# A nanobody against a Pseudomonas DUF1090 protein

The starting design is a 122-residue nanobody that lies against a helical surface of a DUF1090 domain-containing protein from Pseudomonas. All structures and binding outcomes here come from computation, and none has been measured.

Target sequence: MGGYANAQQGDTCEEQRAAIMNKIEHASAEGNTHKQSGLETALSYVNRYCSDRVSDKHEDRISRAESEVELRSNQLDAAIETDSPVLIKKYHAKLELALRKLEIAHGSTGQ

Starting nanobody: QVQLQESGGGLVQAGGSLRLSCAASGNISSIIQEGWYRQAPGKERELVAGIYSVGFLSYADSVKGRFTISRDNAKNTVYLQMNSLKPEDTAVYYCAVLARGPDPEGGFQTYWGQGTQVTVSS

Here is the predicted structure of the unmutated complex.
């Protein structure tokens, strides 16, 4: 049960989350529900730990803003590929807001 | 080092046309958005036109049908063709590129030009 903690020394929260999510995907594909459940529990601890450590630090705000920009860009791309005018308008607006947040996080120049 | 250089601004009478250019230099990767923003005195900066991945183009409602954004990939240059200009189009126009810079391990950043003044007289 306990293999999921060994490679975490020095890893960022995003790397830890990605590693666990990758393992969940493999366990789900194998139909190993016991392993999948254990890994989902480990992911919840990583998410909580990383959320509790996320602070008003400048670097943490930049990292969160970058993640949101990437998420919204992917959502807009998907909306465009499905040719959904409603979703395109929605995710274009969300991407523009995420870009504003990233600008603020980098230098607080947009106040 | 990524640098953006705008050109093409100036004074024009209402109904006239201008073409803005934004030449980018330096290594850029993972471009999410290239666009033109404008800021009039006392107003917040607003998106005028943007080019997004897969070729999606966005325009502010106030400029649809009058402005056209385009890109020349070989020259790393983005253009804004502005036709049927109105006094309310008067502003400083900025080009912007959201992308990763030359450092392949660096994050996303918006790169801004210095701005070019567009003044439309009545």
């Amino acid at each position: 049960m306990g293999g999921y903690a060994n490679a975490q020394q020095g890893d960022t929260c995003e790397e830890q989350r990605a590693a666990i999510m990758n393992k969940i995907e493999h366990a789900s594909a194998e139909g190993n529900t016991h392993k999948q459940s254990g890994l989902e529990t480990a992911l919840s601890y990583v998410n909580r730990y990383c959320s509790d450590r996320v602070s008003d630090k400048h670097e943490d705000r930049i990292s969160r803003a970058e993640s949101e920009v990437e998420l919204r860009s992917n959502q807009l791309d998907a909306a465009i590929e499905t040719d959904s005018p409603v979703l395109i308008k929605k995710y274009h607006a969300k991407l523009e807001l995420a870009l504003r947040k990233l600008e603020i996080a980098h230098g607080s120049t947009g106040q | 080092q990524v640098q953006l250089q705008e050109s093409g601004g100036g004074l024009v009478q209402a109904g006239g046309s201008l073409r803005l250019s934004c030449a980018a230099s330096g290594n850029i990767s993972s471009i999410i958005q290239e666009g033109w923003y404008r800021q009039a005195p006392g107003k917040e900066r607003e998106l005028v036109a943007g080019i997004y991945s897969v070729g999606f183009l966005s325009y502010a409602d106030s400029v649809k049908g009058r402005f056209t954004i385009s890109r020349d990939n070989a020259k790393n240059t983005v253009y804004l063709q502005m036709n049927s200009l109105k006094p309310e189009d008067t502003a400083v126009y900025y080009c912007a590129v959201l992308a990763r810079g030359p450092d392949p391990e660096g994050g996303f950043q918006t790169y801004w030009g210095q701005g070019t003044q567009v003044t439309v007289s009545s």

Numbering runs sequentially along each chain, without an antibody scheme. In CDR2, Tyr52 rests on the target's Leu76, His92 and Leu95 and hydrogen-bonds to His92 and Glu96, while Val54 and Phe56 cover the target's Ile80. CDR1 and CDR3 reach the target's Leu95, Leu99 and Glu66. In the framework, Tyr37 hydrogen-bonds to the target's Glu96, and Arg45 pairs with its Glu103 despite lying near its like-charged Arg100.

Each step makes substitutions in the nanobody and is compared with the baseline, the best design so far.

## Contacts across the three loops

The first step, I32K+S58N, is disfavored by the calculation. Ile32 packs against the target's Leu95, and Ser58 hydrogen-bonds to its His92. The variant cannot be placed reliably, so explanations are inferences: lysine may suit a leucine neighbor poorly, and asparagine may misalign the bond.

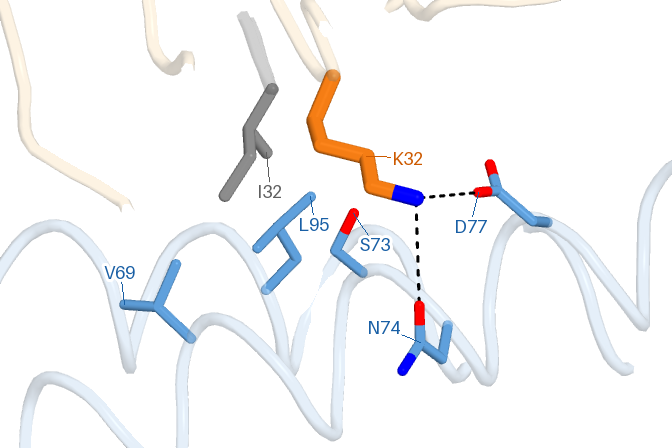
I32K near the target's Val69, Ser73 and Leu95, with the old side chain gray, the new one orange and target residues blue. Throughout, dashed lines are the polar contacts of just the one model drawn; the text follows the consensus of the predictions, so the two can differ.

With F56M+R100N, predicted binding is weaker, and no dependable pose emerges. Flexible methionine may cover the target's Ile80, Ile88 and His92 less well than the flat ring of Phe56. The nanobody's Arg100 has no stable contact to lose at this stage.

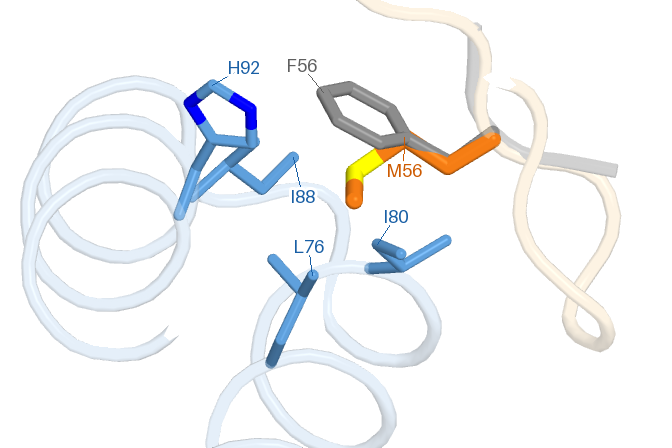
F56M overlaid on the baseline pose, beside the target's Ile80, Ile88 and His92.

I32M+G107S is expected to reduce affinity. Methionine keeps position 32 nonpolar but lacks isoleucine's branched shape against the target's Leu95. Gly107 only grazes the target's Glu66, though serine could restrict the loop's backbone. With the pose uncertain, the cause stays open.

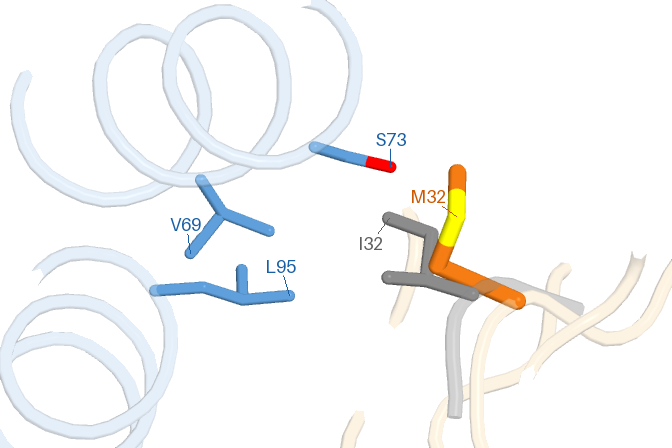
I32M superimposed on the baseline pose, near the target's Val69, Ser73 and Leu95.

The S53Y+F108N variant is less likely to bind, by the model, which finds no clear placement. Tyrosine may be too long to reproduce the hydrogen bond from Ser53 to the target's Asp77. Phe108 bonds to the target's Glu66 through its backbone, which asparagine retains, but a nonpolar side chain may help seat the loop.

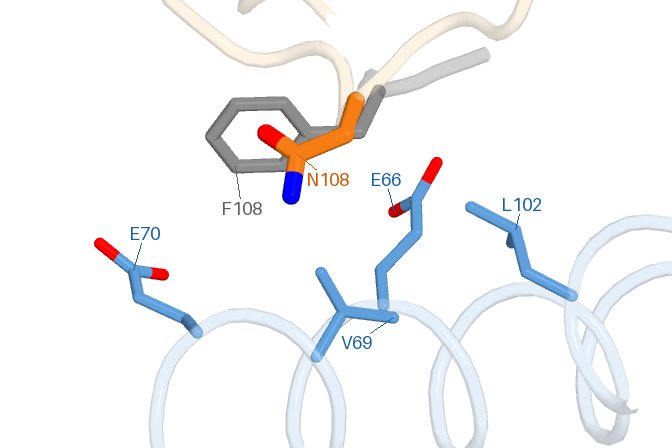
F108N on the baseline pose, among the target's Glu66, Val69, Glu70 and Leu102.

## CDR2 hydrogen bonds and the flanking loops

The calculation disfavors Y52G+S53H and leaves its pose unresolved. Glycine removes both the ring and the hydroxyl that Tyr52 presents around the target's His92, while histidine puts a ring where serine meets the target's Asp77.

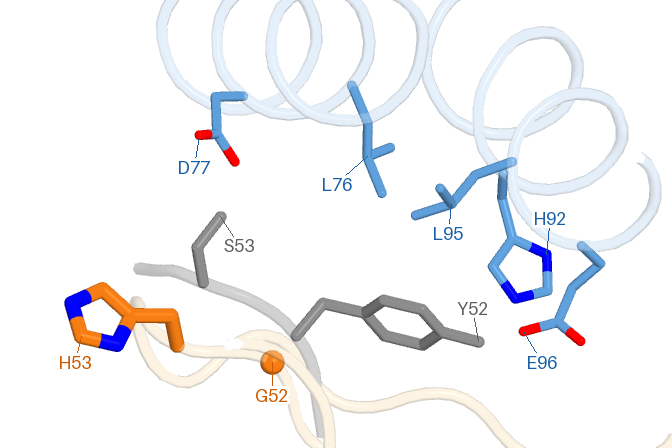
Y52G+S53H overlaid on the baseline pose, with the target's Leu76, Asp77, His92, Leu95 and Glu96.

Predicted binding is also weaker for I32H+S53L, whose placement is uncertain. Both substitutions plausibly mismatch their partners: polar histidine faces the target's Leu95, and leucine's side chain cannot hydrogen-bond to its Asp77.

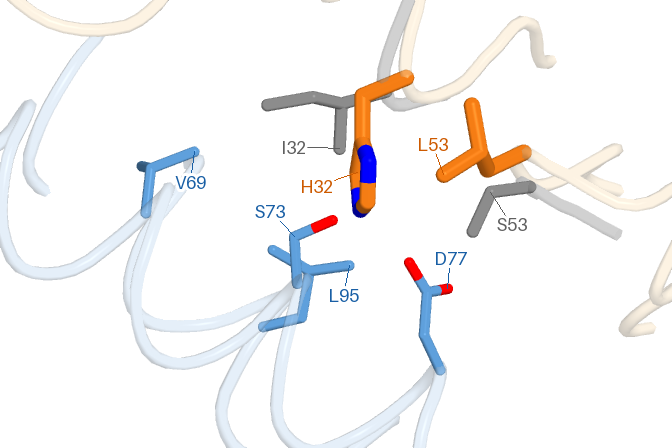
I32H+S53L on the baseline pose, near the target's Val69, Ser73, Asp77 and Leu95.

L98M+F108H makes binding less likely, by the model. Leu98 packs against the target's Leu99, and methionine may fit there less firmly. Histidine keeps a ring at position 108 but makes it polar. No reliable pose is available to test either idea.

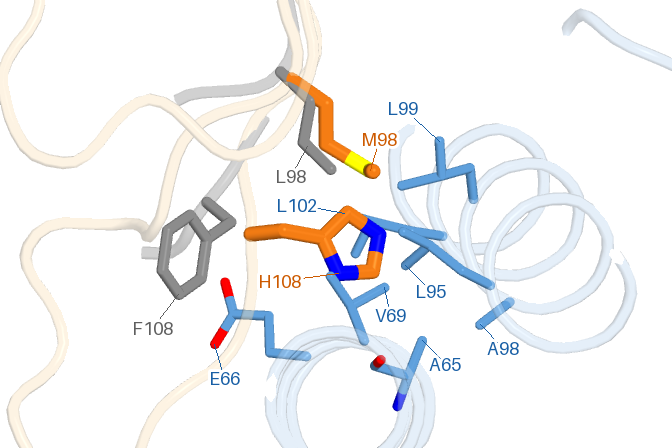
L98M+F108H superimposed on the baseline pose, beside the target's Glu66, Val69, Leu99 and Leu102.

A reduction in affinity is expected from S53R+S58Q, which yields no trustworthy complex. Arginine could in principle pair with the target's Asp77, but both replacements may be too long for the serines' close bonds to Asp77 and His92.

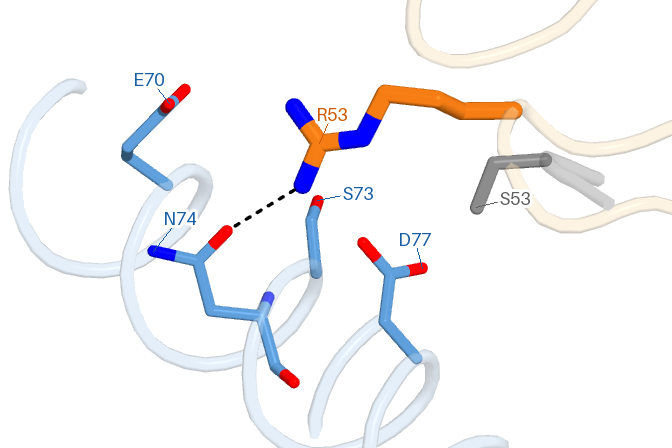
S53R near the target's Glu70, Ser73, Asn74 and Asp77.

## Around the target's Leu95 and Leu99

Q33W+Y52W is disfavored by the calculation, with no settled pose. Gln33 lies against the target's Leu99, and Tyr52 against its Leu95. Two tryptophans may crowd this surface, and position 52 loses its hydroxyl.

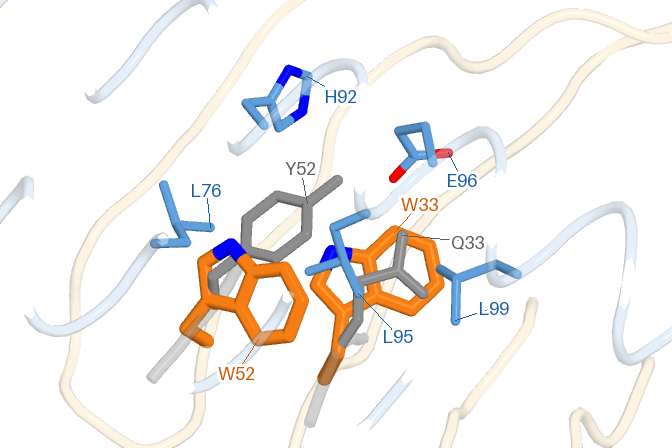
Q33W+Y52W on the baseline pose, with the target's His92, Leu95, Glu96 and Leu99.

For Y52N+L98W, predicted binding is weaker and the placement doubtful. Asparagine can hydrogen-bond but probably cannot span the target's Leu76, His92 and Glu96 as tyrosine does. Tryptophan may be oversized against the target's Leu99.

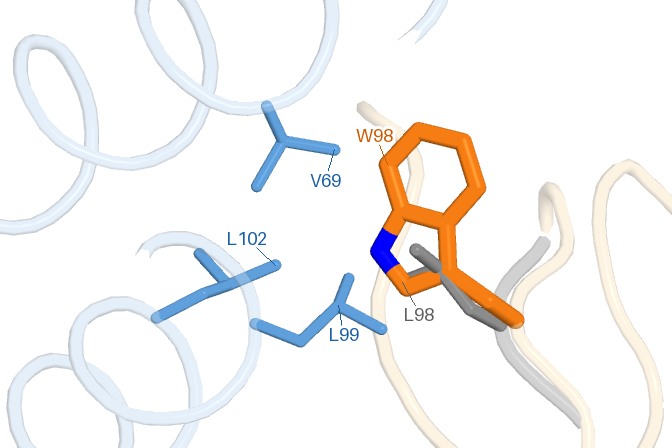
L98W overlaid on the baseline pose, near the target's Val69, Leu99 and Leu102.

By the model, Y52S+F108K is less likely to bind and has no clear orientation. Serine keeps a hydroxyl at position 52, without the ring that carries it toward the target's His92 and Glu96. Lysine offers a charge near the target's Glu66 but sacrifices nonpolar bulk.

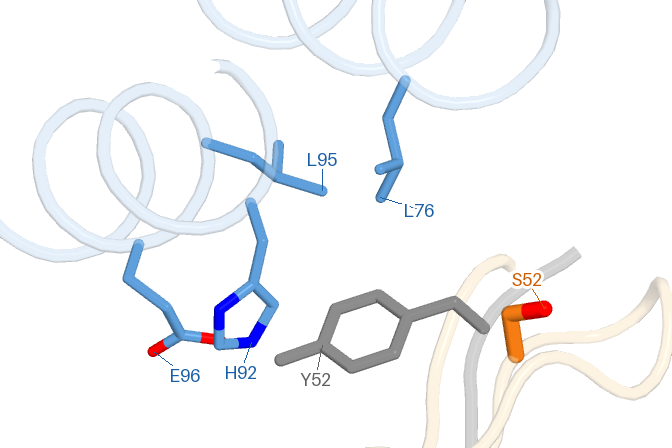
Y52S on the baseline pose, beside the target's Leu76, His92, Leu95 and Glu96.

L98D+R100Q is expected to reduce affinity, and its pose is unreliable. Burying aspartate against the target's Leu99 would be costly. Losing the nanobody's Arg100 also removes a positive charge from a loop facing an acidic surface.

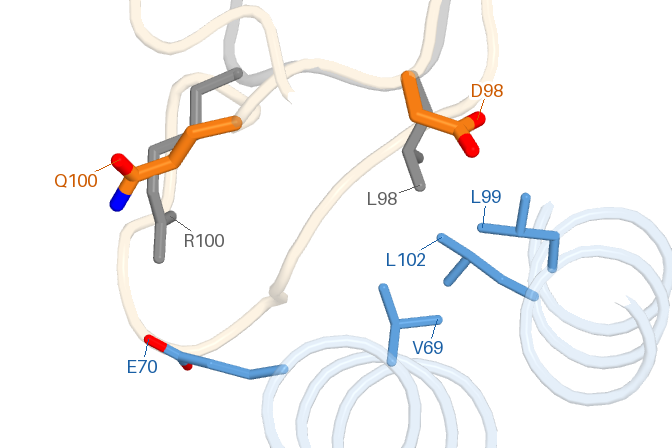
L98D+R100Q superimposed on the baseline pose, near the target's Val69, Glu70, Leu99 and Leu102.

## The Ile80 patch and the CDR3 face

The calculation disfavors F56I+Q109L and cannot place it convincingly. Isoleucine, like methionine earlier, lacks a ring to lay across the target's Ile80 and Ile88. Gln109 only brushes the target's Leu102 and His106, so its contacts explain little.

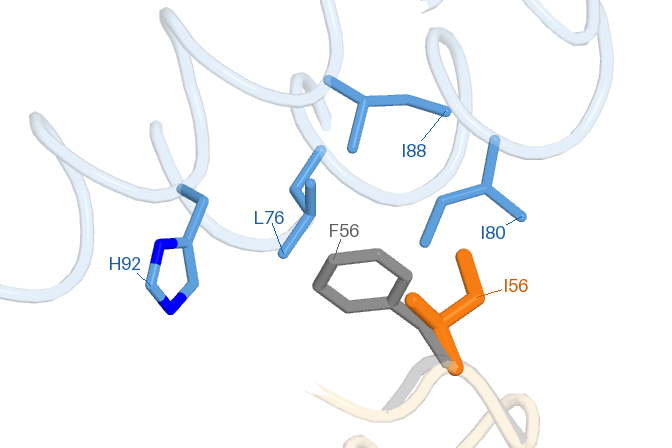
F56I on the baseline pose, with the target's Leu76, Ile80, Ile88 and His92.

With F56Y+L98F, predicted binding is far stronger, and this design becomes the baseline. Tyr56 keeps the packing on the target's Ile80 and Ile88 but leaves His92, while Phe98 still meets the target's Leu99. The gains appear elsewhere: Ile32 reaches the target's Val69, the nanobody's Arg100 forms a salt bridge with Glu70, and Phe108 packs against Glu66. The pair may seat the loops better, though neither substitution can be credited alone.

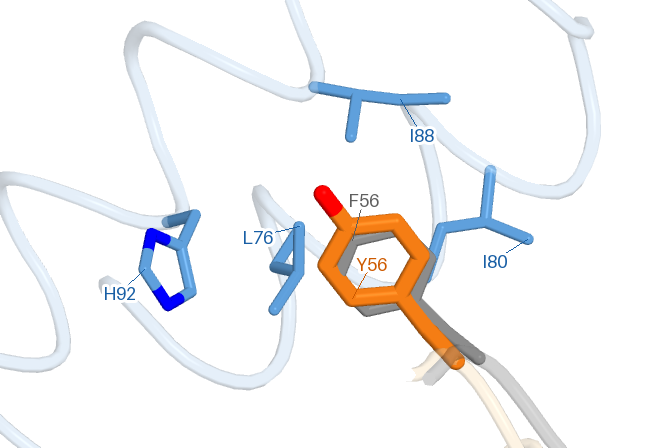
F56Y beside the target's Leu76, Ile80, Ile88 and His92.

Against this new baseline, Y52R+F108K is expected to reduce affinity sharply, and no credible pose remains. Phe108 lies on the target's Glu66, Val69, Glu70 and Leu102, so lysine would face nonpolar residues as well as acids. Arginine likewise may replace Tyr52 poorly against the target's Leu76 and Leu95, despite the nearby Glu96.

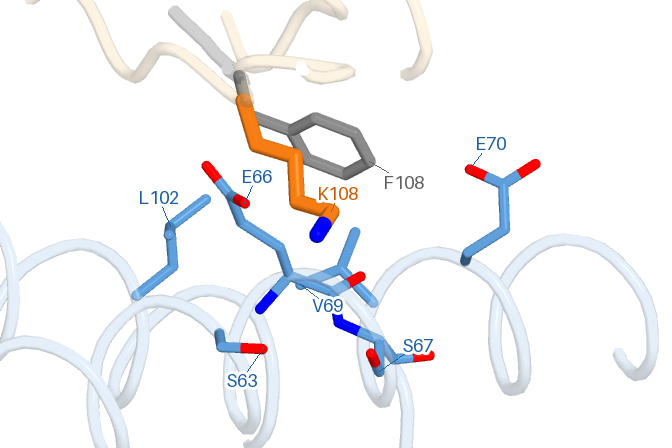
F108K overlaid on the baseline pose, among the target's Glu66, Val69, Glu70 and Leu102.

S53N+F108L is favored by the calculation and is carried forward. Asn53 keeps the hydrogen bond to the target's Asp77, packs against it and adds a bond to Ser73, as suits a compact amide that both donates and accepts. Leu108 gives up the target's Glu70 but retains Glu66, Val69 and Leu102, and its backbone now also bonds to His106. Elsewhere, Thr110 gains contact with the target's Glu103, and Val54 loses contact with Asp77. The two substitutions' contributions cannot be separated.

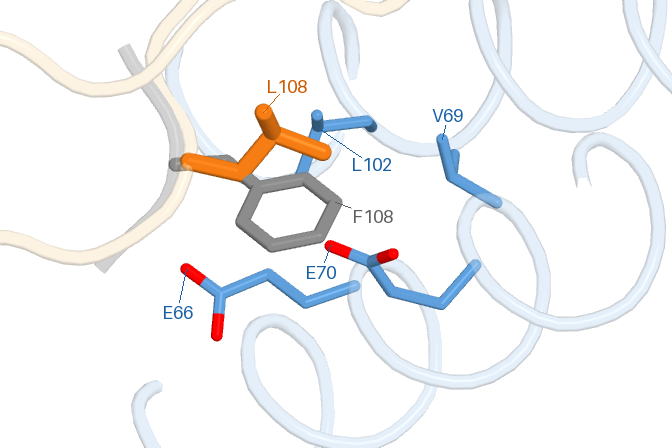
F108L near the target's Glu66, Val69, Glu70 and Leu102.

## The interface as a whole

The best design carries S53N+F56Y+L98F+F108L. Its interface is modelled with confidence, and its predicted binding is far stronger than that of the start.

Final nanobody: QVQLQESGGGLVQAGGSLRLSCAASGNISSIIQEGWYRQAPGKERELVAGIYNVGYLSYADSVKGRFTISRDNAKNTVYLQMNSLKPEDTAVYYCAVFARGPDPEGGLQTYWGQGTQVTVSS

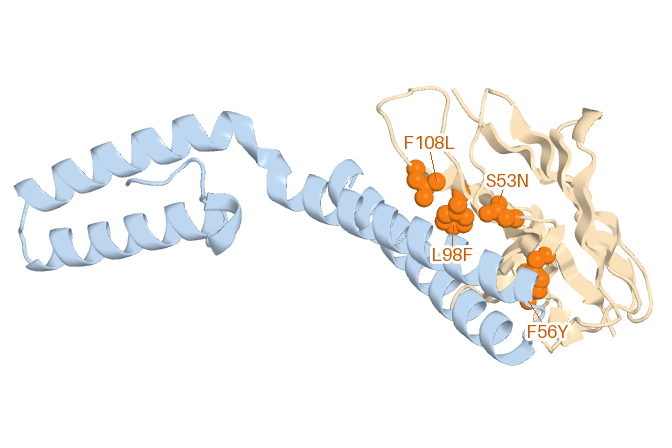
The final complex, with the target pale blue, the nanobody pale orange and side chains that differ from the start as orange spheres.

Because substitutions came in pairs, preferences at single positions are tentative. The predictions favor keeping Tyr52, whose ring and hydroxyl serve the target's Leu76, His92, Leu95 and Glu96 together. They favor an aromatic ring at 56 over the target's Ile80 and Ile88, phenylalanine at 98 against its Leu99, and nonpolar Ile32 and Leu108 around its Val69.

Among polar contacts, the predictions favor compact partners: Asn53 for the target's Ser73 and Asp77, and Ser58 for its His92. The nanobody's Arg100 complements the target's Glu70, while Gln33 and Tyr37 engage Glu96, and Arg45 and Trp112 engage Glu103. The disfavored variants argue against replacing Tyr52, putting polar or charged side chains at 32, 98 or 108, using tryptophan beside the target's Leu99, and adding bulk at 53 or length at 58.